Design review of a minibinder against a phage protein from Eubacteriales

The binder covered one face of a helix on its target, a phage protein from Eubacteriales, along with parts of the neighboring strands. This surface is charged at one end of the helix and hydrophobic toward the other, where the chain runs into a loop.

Target sequence: MRITIKDESLIETLKEYAEIQGASTFQYTEDLLRKSISGLLAYKLVFLYHDGTQTEETHFYSPKDLAESVRAADFLLENPTKLFDGRRIIGWQVWQNGNLIEEKNKGERENE

Starting binder, a helical design of 86 residues: MSEKARELLDFAEELLDKMRENPGYMSPAQAIFLPLLISWSLEKGIITEEEYERLMELFYKAEEGDVEASRELVEFLKSVVKRARQ

Folding the sequences together gives this model.
């Protein structure tokens, strides 16, 4: 397969960044595309806390590793409200490429 | 023992076995679940407050990649699971 980039400014930018990294323009461009595509395909697990905050996203590339982490999160939701780092989890969400794939939400307010 | 407790302990054994095979690495699932197991064990009276403090110390060290702490944490928690099943 052959792909032609026509934007001369983009080509020059790619050449400059490739030189900084010590790579060929082709290799740099391929690596950049690979990283970008991987970021679009990665699963993200987000925790929702009782105080309305969210945890930082954790990226998973394996459905198996994601499923294991979701099961761990379910145990947090189903077992008594021992604080995890000072905050109680009330839900979790799985995202991929900006789309909500799956979620579980207790829908409960903080209990006494 | 309740069915929920049995499921929790079964999952604990699964995760601890994986952690034993790769000490110094803590998966996201292990990082989520192990503090829950430790807290749950204290709540149920399976471990003392002194044991709780030691286990949490080992957990934070293992999370940072300390191989010796990881090995000690796994063995300690396997004994806790065994106590919990009795």

At the start, the binder's first helix laid Glu7, Leu8 and Phe11 against target Phe75, while its Glu14 and Lys18 formed salt bridges with target Arg71 and Glu68, respectively. From the second helix, Ile32 reached target Phe47, Ala72 and Leu76. All structures and outcomes here were computed, so each change in binding is a prediction and none is a measurement. Each step was compared with the baseline, the best design up to that point.

Step 1 made E14M in the binder's first helix, where Glu14 paired with target Arg71 but also lay near the like charge of target Glu68. Predicted affinity was essentially unchanged, and the baseline stayed. The methionine rested against Glu68, and binder Leu15 lost its contact there. Removing an attraction and a repulsion together may have evened out.

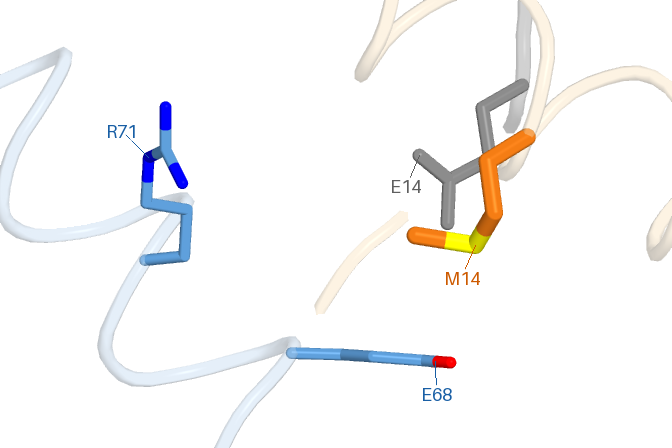
E14M beside target Glu68 and Arg71, with the old side chain in gray, the new one in orange and target residues in blue. Throughout, dashed lines are the polar contacts of just the one model drawn; the text counts only contacts that most of the models share.

Step 2 introduced P35L in the second helix, at a proline with no consistent target contact. The calculation strongly disfavored it, and the binder could no longer be placed reliably. The contacts do not explain this, though a proline within a helix may set a bend that positions its neighbors.

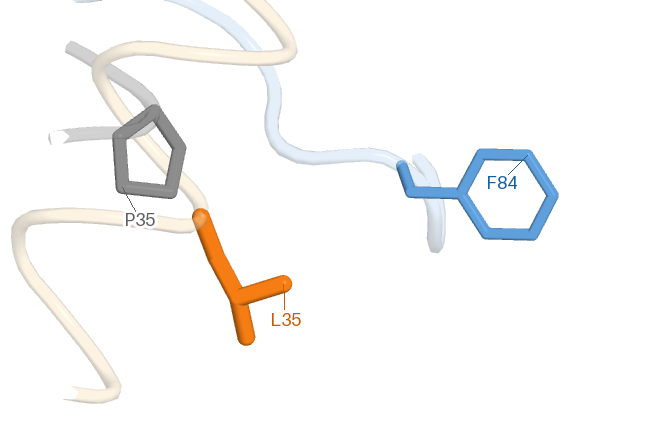
P35L shown with target Phe84.

In step 3, K4E reversed the charge of a first-helix lysine that only grazed target Glu78. The calculation had no real preference, so Lys4 remained. The glutamate made no lasting contact with the target, as might be expected at the edge of the site.

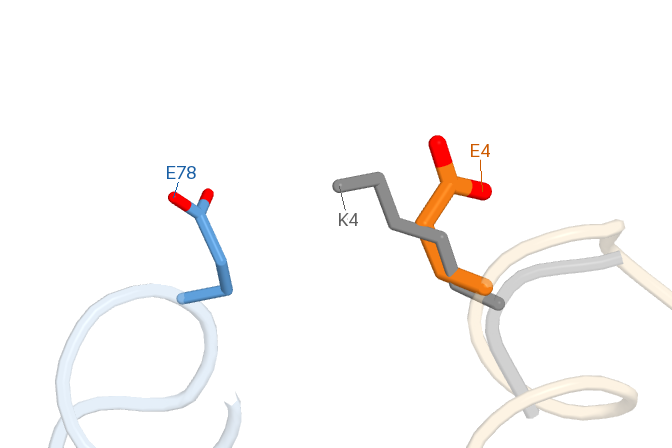
K4E shown with target Glu78.

Step 4 combined F11L+A29G+P35S. Binder Phe11 had lain across target Glu68, Arg71, Ala72 and Phe75, Ala29 had touched target Glu68, and Pro35 had no regular partner. Predicted affinity fell sharply, and no dependable arrangement of the complex emerged. Losing the broad aromatic contact or the proline's backbone constraint could have been responsible, but the effects cannot be separated.

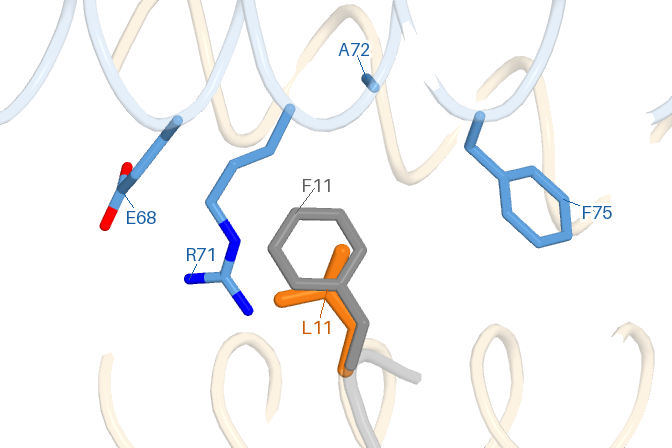
F11L shown with target Glu68, Arg71, Ala72 and Phe75.

Step 5 tried E43K late in the second helix, where Glu43 brushed target Pro80. This was heavily disfavored by the calculation, which left the binder's position uncertain. So light a contact hardly explains the result. Repulsion from nearby target Lys82 is one possibility, and a disturbed charge balance within the binder is another.

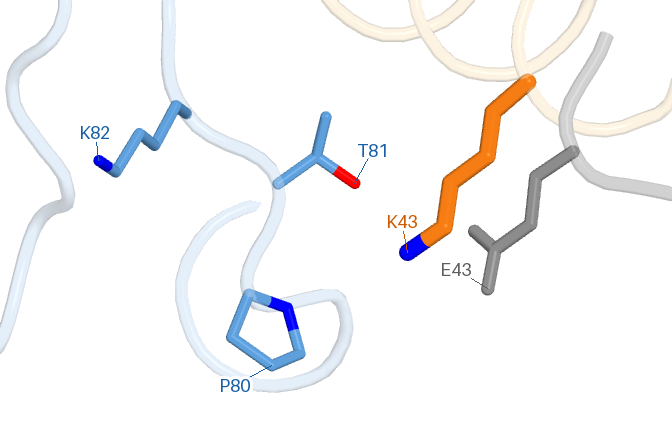
E43K shown with target Pro80, Thr81 and Lys82.

The mutation in step 6 was L36H, at a second-helix leucine that sat against target Phe75 and Leu76. Predicted affinity held about level, and the leucine was retained. Histidine kept Leu76, left Phe75, and reached the target loop, touching Thr81 and hydrogen bonding to the backbone of Asn79. Binder Glu43 also gained a hydrogen bond to Thr81. These polar gains may only have repaid the cost of partly burying histidine.

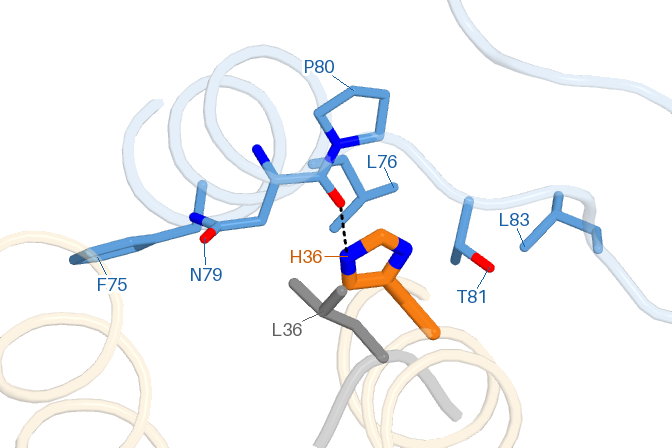
L36H shown with target Phe75, Leu76, Asn79, Pro80, Thr81 and Leu83.

Step 7 made L36V, replacing the same leucine against target Phe75 and Leu76. Predicted affinity rose, and this variant became the baseline. Valine touched the same target residues, so the contacts offer no clear cause. A shorter, less flexible side chain may have preserved the hydrophobic contact while letting the helix settle differently.

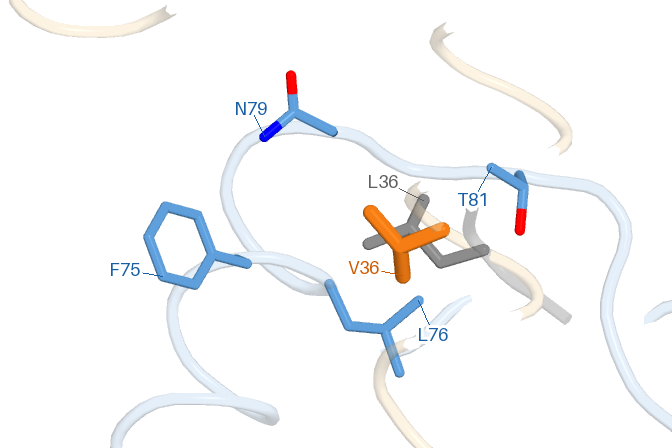
L36V shown with target Phe75, Leu76, Asn79 and Thr81.

Step 8 brought together F11E+P28D+P35F. In the baseline, binder Phe11 covered the target helix, Pro28 rested on target Thr58 and Phe60, and Pro35 now met target Leu83 and Phe84. The combination was strongly disfavored by the calculation and gave no trustworthy model of the complex. Putting carboxylates at packed positions was probably costly, and removing both prolines may have altered the second helix, but no single mutation can be blamed.

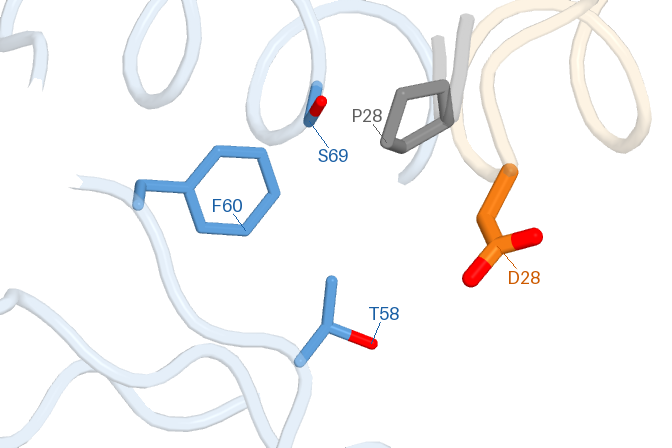
P28D with target Thr58, Phe60 and Ser69, the variant superimposed on the earlier design's pose.

In step 9, L8I changed a first-helix leucine in contact with target Phe75. Predicted affinity fell. Isoleucine touched target Asn79 instead, while binder Met56 picked up target Phe84. Because the two side chains are isomers, shape was the likely issue: branching nearer the backbone seemed to suit the Phe75 ring less well.

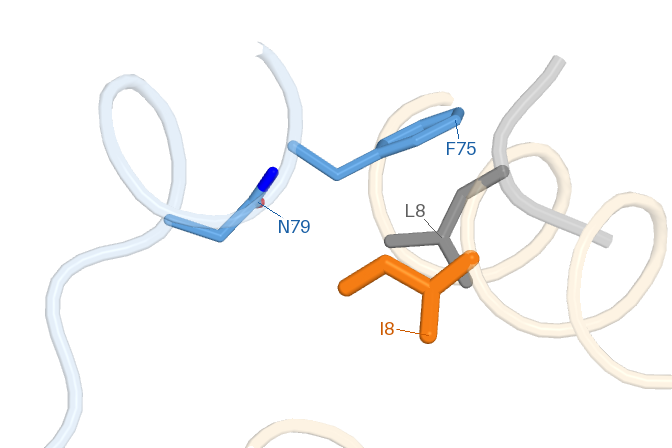
L8I shown with target Phe75 and Asn79.

Step 10 applied K18E to the binder lysine that formed a salt bridge with target Glu68. The calculation rated the variant about equal to the baseline, which was kept. The new glutamate sat near the like charge of Glu68, and a salt bridge that binder Lys4 made with target Glu78 in this baseline also disappeared. These pairs probably contributed little, as is common where water screens the charges.

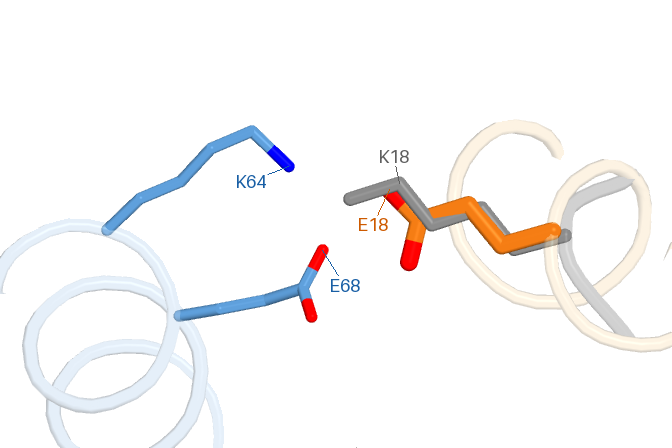
K18E shown with target Lys64 and Glu68.

Step 11 combined A29G+V36F+K78L. Binder Ala29 touched target Glu68 and Ser69, with a hydrogen bond from its backbone to Ser69. Binder Val36 lay on target Phe75 and Leu76, and Lys78, in the fourth helix, had no stable target contact. The calculation favored the set, and all three mutations entered the baseline.

Gly29 kept the backbone hydrogen bond, Phe36 spanned target Leu76, Asn79 and Thr81, and Leu78 stayed out of the interface. Binder Ser27 gained a hydrogen bond to target Glu68 and binder Ile32 reached Ser69, while binder Phe11 and Glu14 no longer lay close to Glu68. Glycine may have allowed a closer approach as phenylalanine extended toward the loop, although none of the mutations was tested alone.

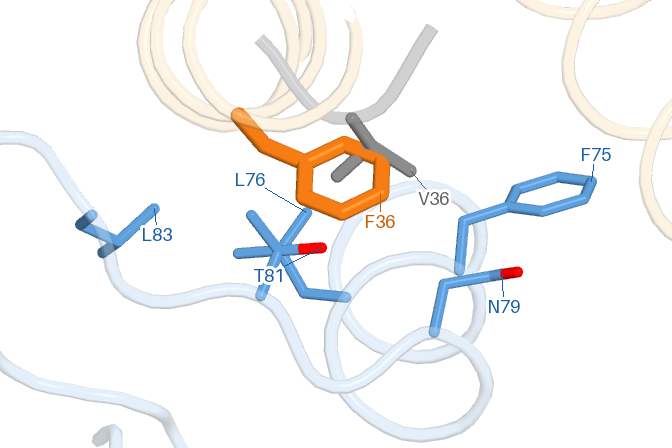
V36F shown with target Phe75, Leu76, Asn79, Thr81 and Leu83.

Step 12 made Y25V in the loop after the binder's first helix, where the tyrosine skimmed target Asp65. Predicted affinity scarcely moved, and the mutation was not kept. Valine had no persistent target contact, suggesting that the ring had added little to the interface.

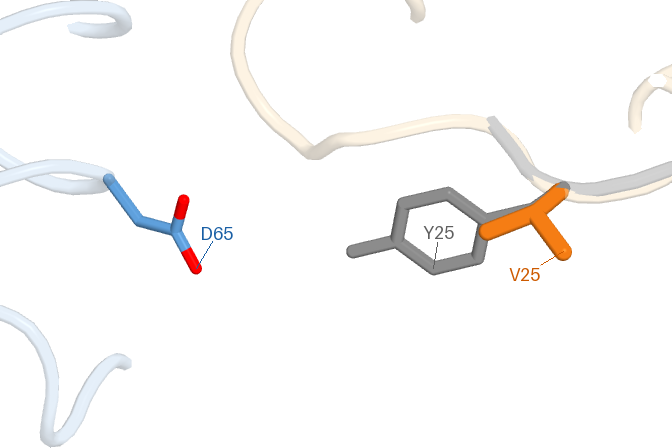
Y25V shown with target Asp65.

In step 13, L8R replaced a binder leucine that by now touched both Phe75 and Asn79 of the target. A large fall in predicted affinity followed. Arginine still met Phe75 and even formed a salt bridge with target Glu78, but it no longer touched Asn79. The new pair probably could not offset placing a long, charged side chain in a space suited to leucine.

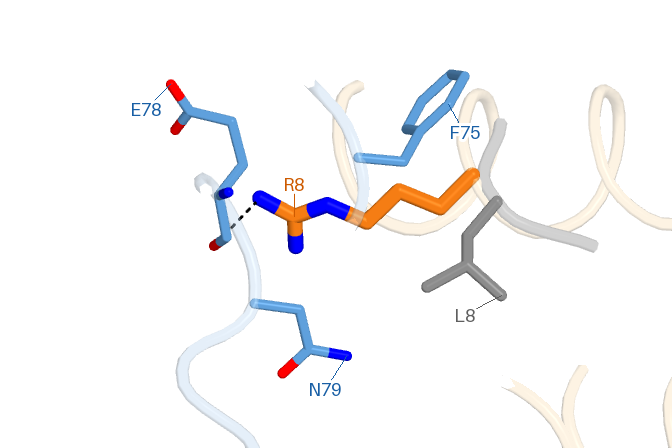
L8R shown with target Phe75, Glu78 and Asn79.

Step 14 introduced L8A+F11P+G29A. Binder Leu8 had contacted target Phe75 and Asn79, Phe11 had covered target Arg71, Ala72 and Phe75, and the Gly29 backbone had bonded to target Ser69. The calculation disfavored this by a wide margin and found no convincing placement for the binder. Proline could have disrupted the first helix just as two large hydrophobic side chains were removed. The effect of restoring Ala29 cannot be read from this combination.

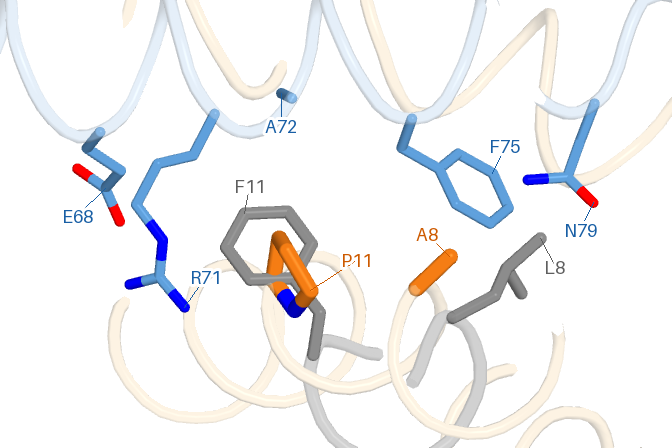
F11P and L8A shown with target Glu68, Arg71, Ala72, Phe75 and Asn79.

Step 15 tested F33A in the second helix, where the ring lay against target Ala72 and Phe75. Predicted affinity fell steeply. Alanine made only a glancing contact with Ala72, and binder Leu8 lost its contact with target Asn79. The likely cause was a gap in the hydrophobic center of the interface that a methyl group could not fill.

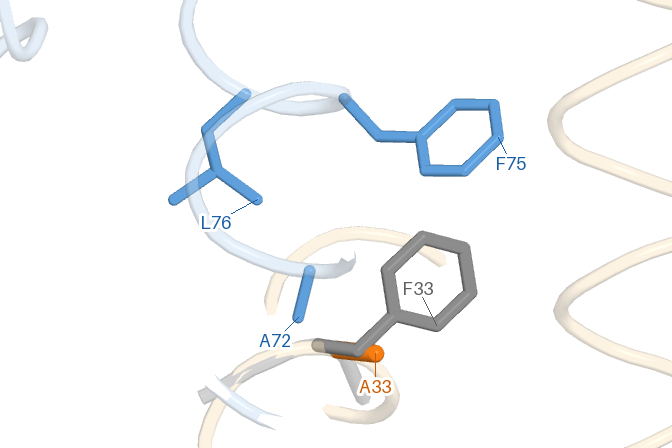
F33A shown with target Ala72, Phe75 and Leu76.

Step 16 placed Y52K in the third helix, at a tyrosine in marginal contact with target Phe84. The calculation was indifferent, and Tyr52 stayed. Lysine lay against Phe84, as did binder Ile38 and Ser39, and Ser39 also hydrogen bonded to the backbone of target Lys82. The added contacts do not explain the level result and show that a fuller modelled interface need not raise predicted affinity.

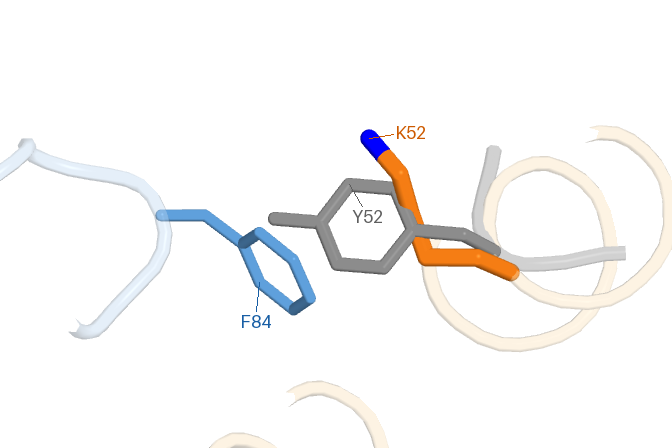
Y52K shown with target Phe84.

Step 17 made M56K, also in the third helix, where methionine rested on target Phe84. Predicted affinity rose, and the mutation was carried forward. Lysine kept that contact, and binder Ile38, Tyr52 and Phe59 joined it around the ring. Binder Leu8 and Glu43 lost their packing against target Asn79 and Thr81, respectively. Lysine can lay its hydrocarbon stem along a ring while its charge stays in water, which may have helped its neighbors enclose Phe84.

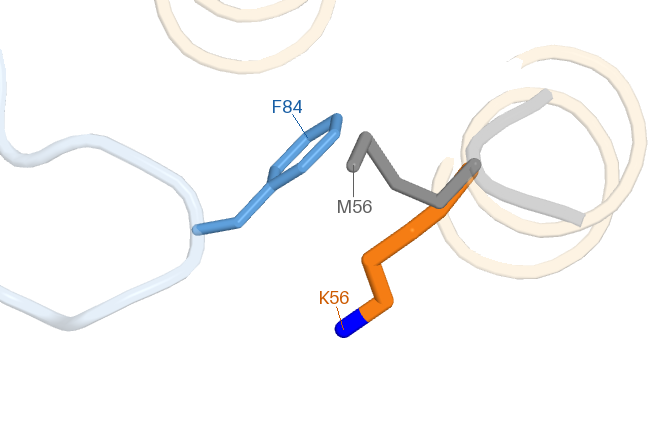
M56K shown with target Phe84.

The best design overall came from step 17 and differed from the start by A29G+L36F+M56K+K78L, with position 36 having passed through valine. The calculation strongly favored it over the starting binder and modelled its interface with confidence.

Final sequence: MSEKARELLDFAEELLDKMRENPGYMSPGQAIFLPFLISWSLEKGIITEEEYERLKELFYKAEEGDVEASRELVEFLLSVVKRARQ

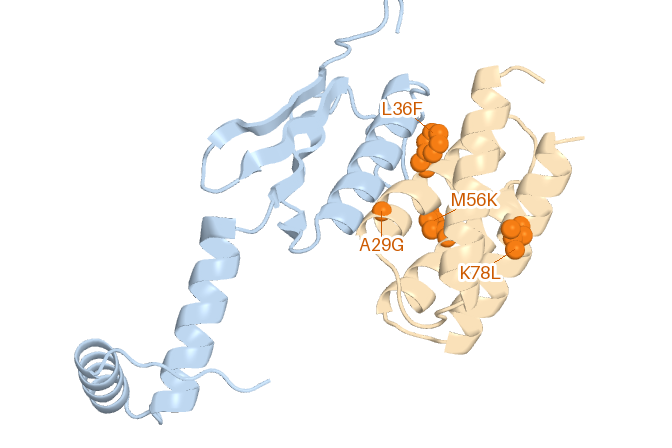
The whole final complex, with the target in pale blue, the binder in pale orange and side chains that differ from the start as orange spheres.

Taken together, the predictions favored a binder that covered target Ala72, Phe75 and Leu76 with closely fitting hydrophobic side chains. The clearest evidence was for the ring of binder Phe33 and for leucine at position 8, where neither isoleucine nor arginine served as well. Binder Phe11 and Ile32 also lay centrally, though the former was changed only in combinations and the latter never. Position 36 was more accommodating: histidine matched leucine, valine was preferred to leucine, and phenylalanine was favored in company with Gly29 and Leu78. Around this center, the preferred model set binder Pro28 on target Phe60, made hydrogen bonds to target Glu68, Ser69 and Thr81, and surrounded target Phe84 with binder Lys56 and its aliphatic and aromatic neighbors.

The predictions argued against shrinking binder Phe33, replacing Pro35 or turning Glu43 into lysine, even though the last two had looked peripheral at first. They also disfavored the combinations that put acidic residues at binder positions 11 and 28 or proline at 11. The mutations tried at binder positions 4, 14, 18, 25 and 52 made little difference, and salt bridges at the rim appeared to matter less to predicted affinity than the fit of the hydrophobic center.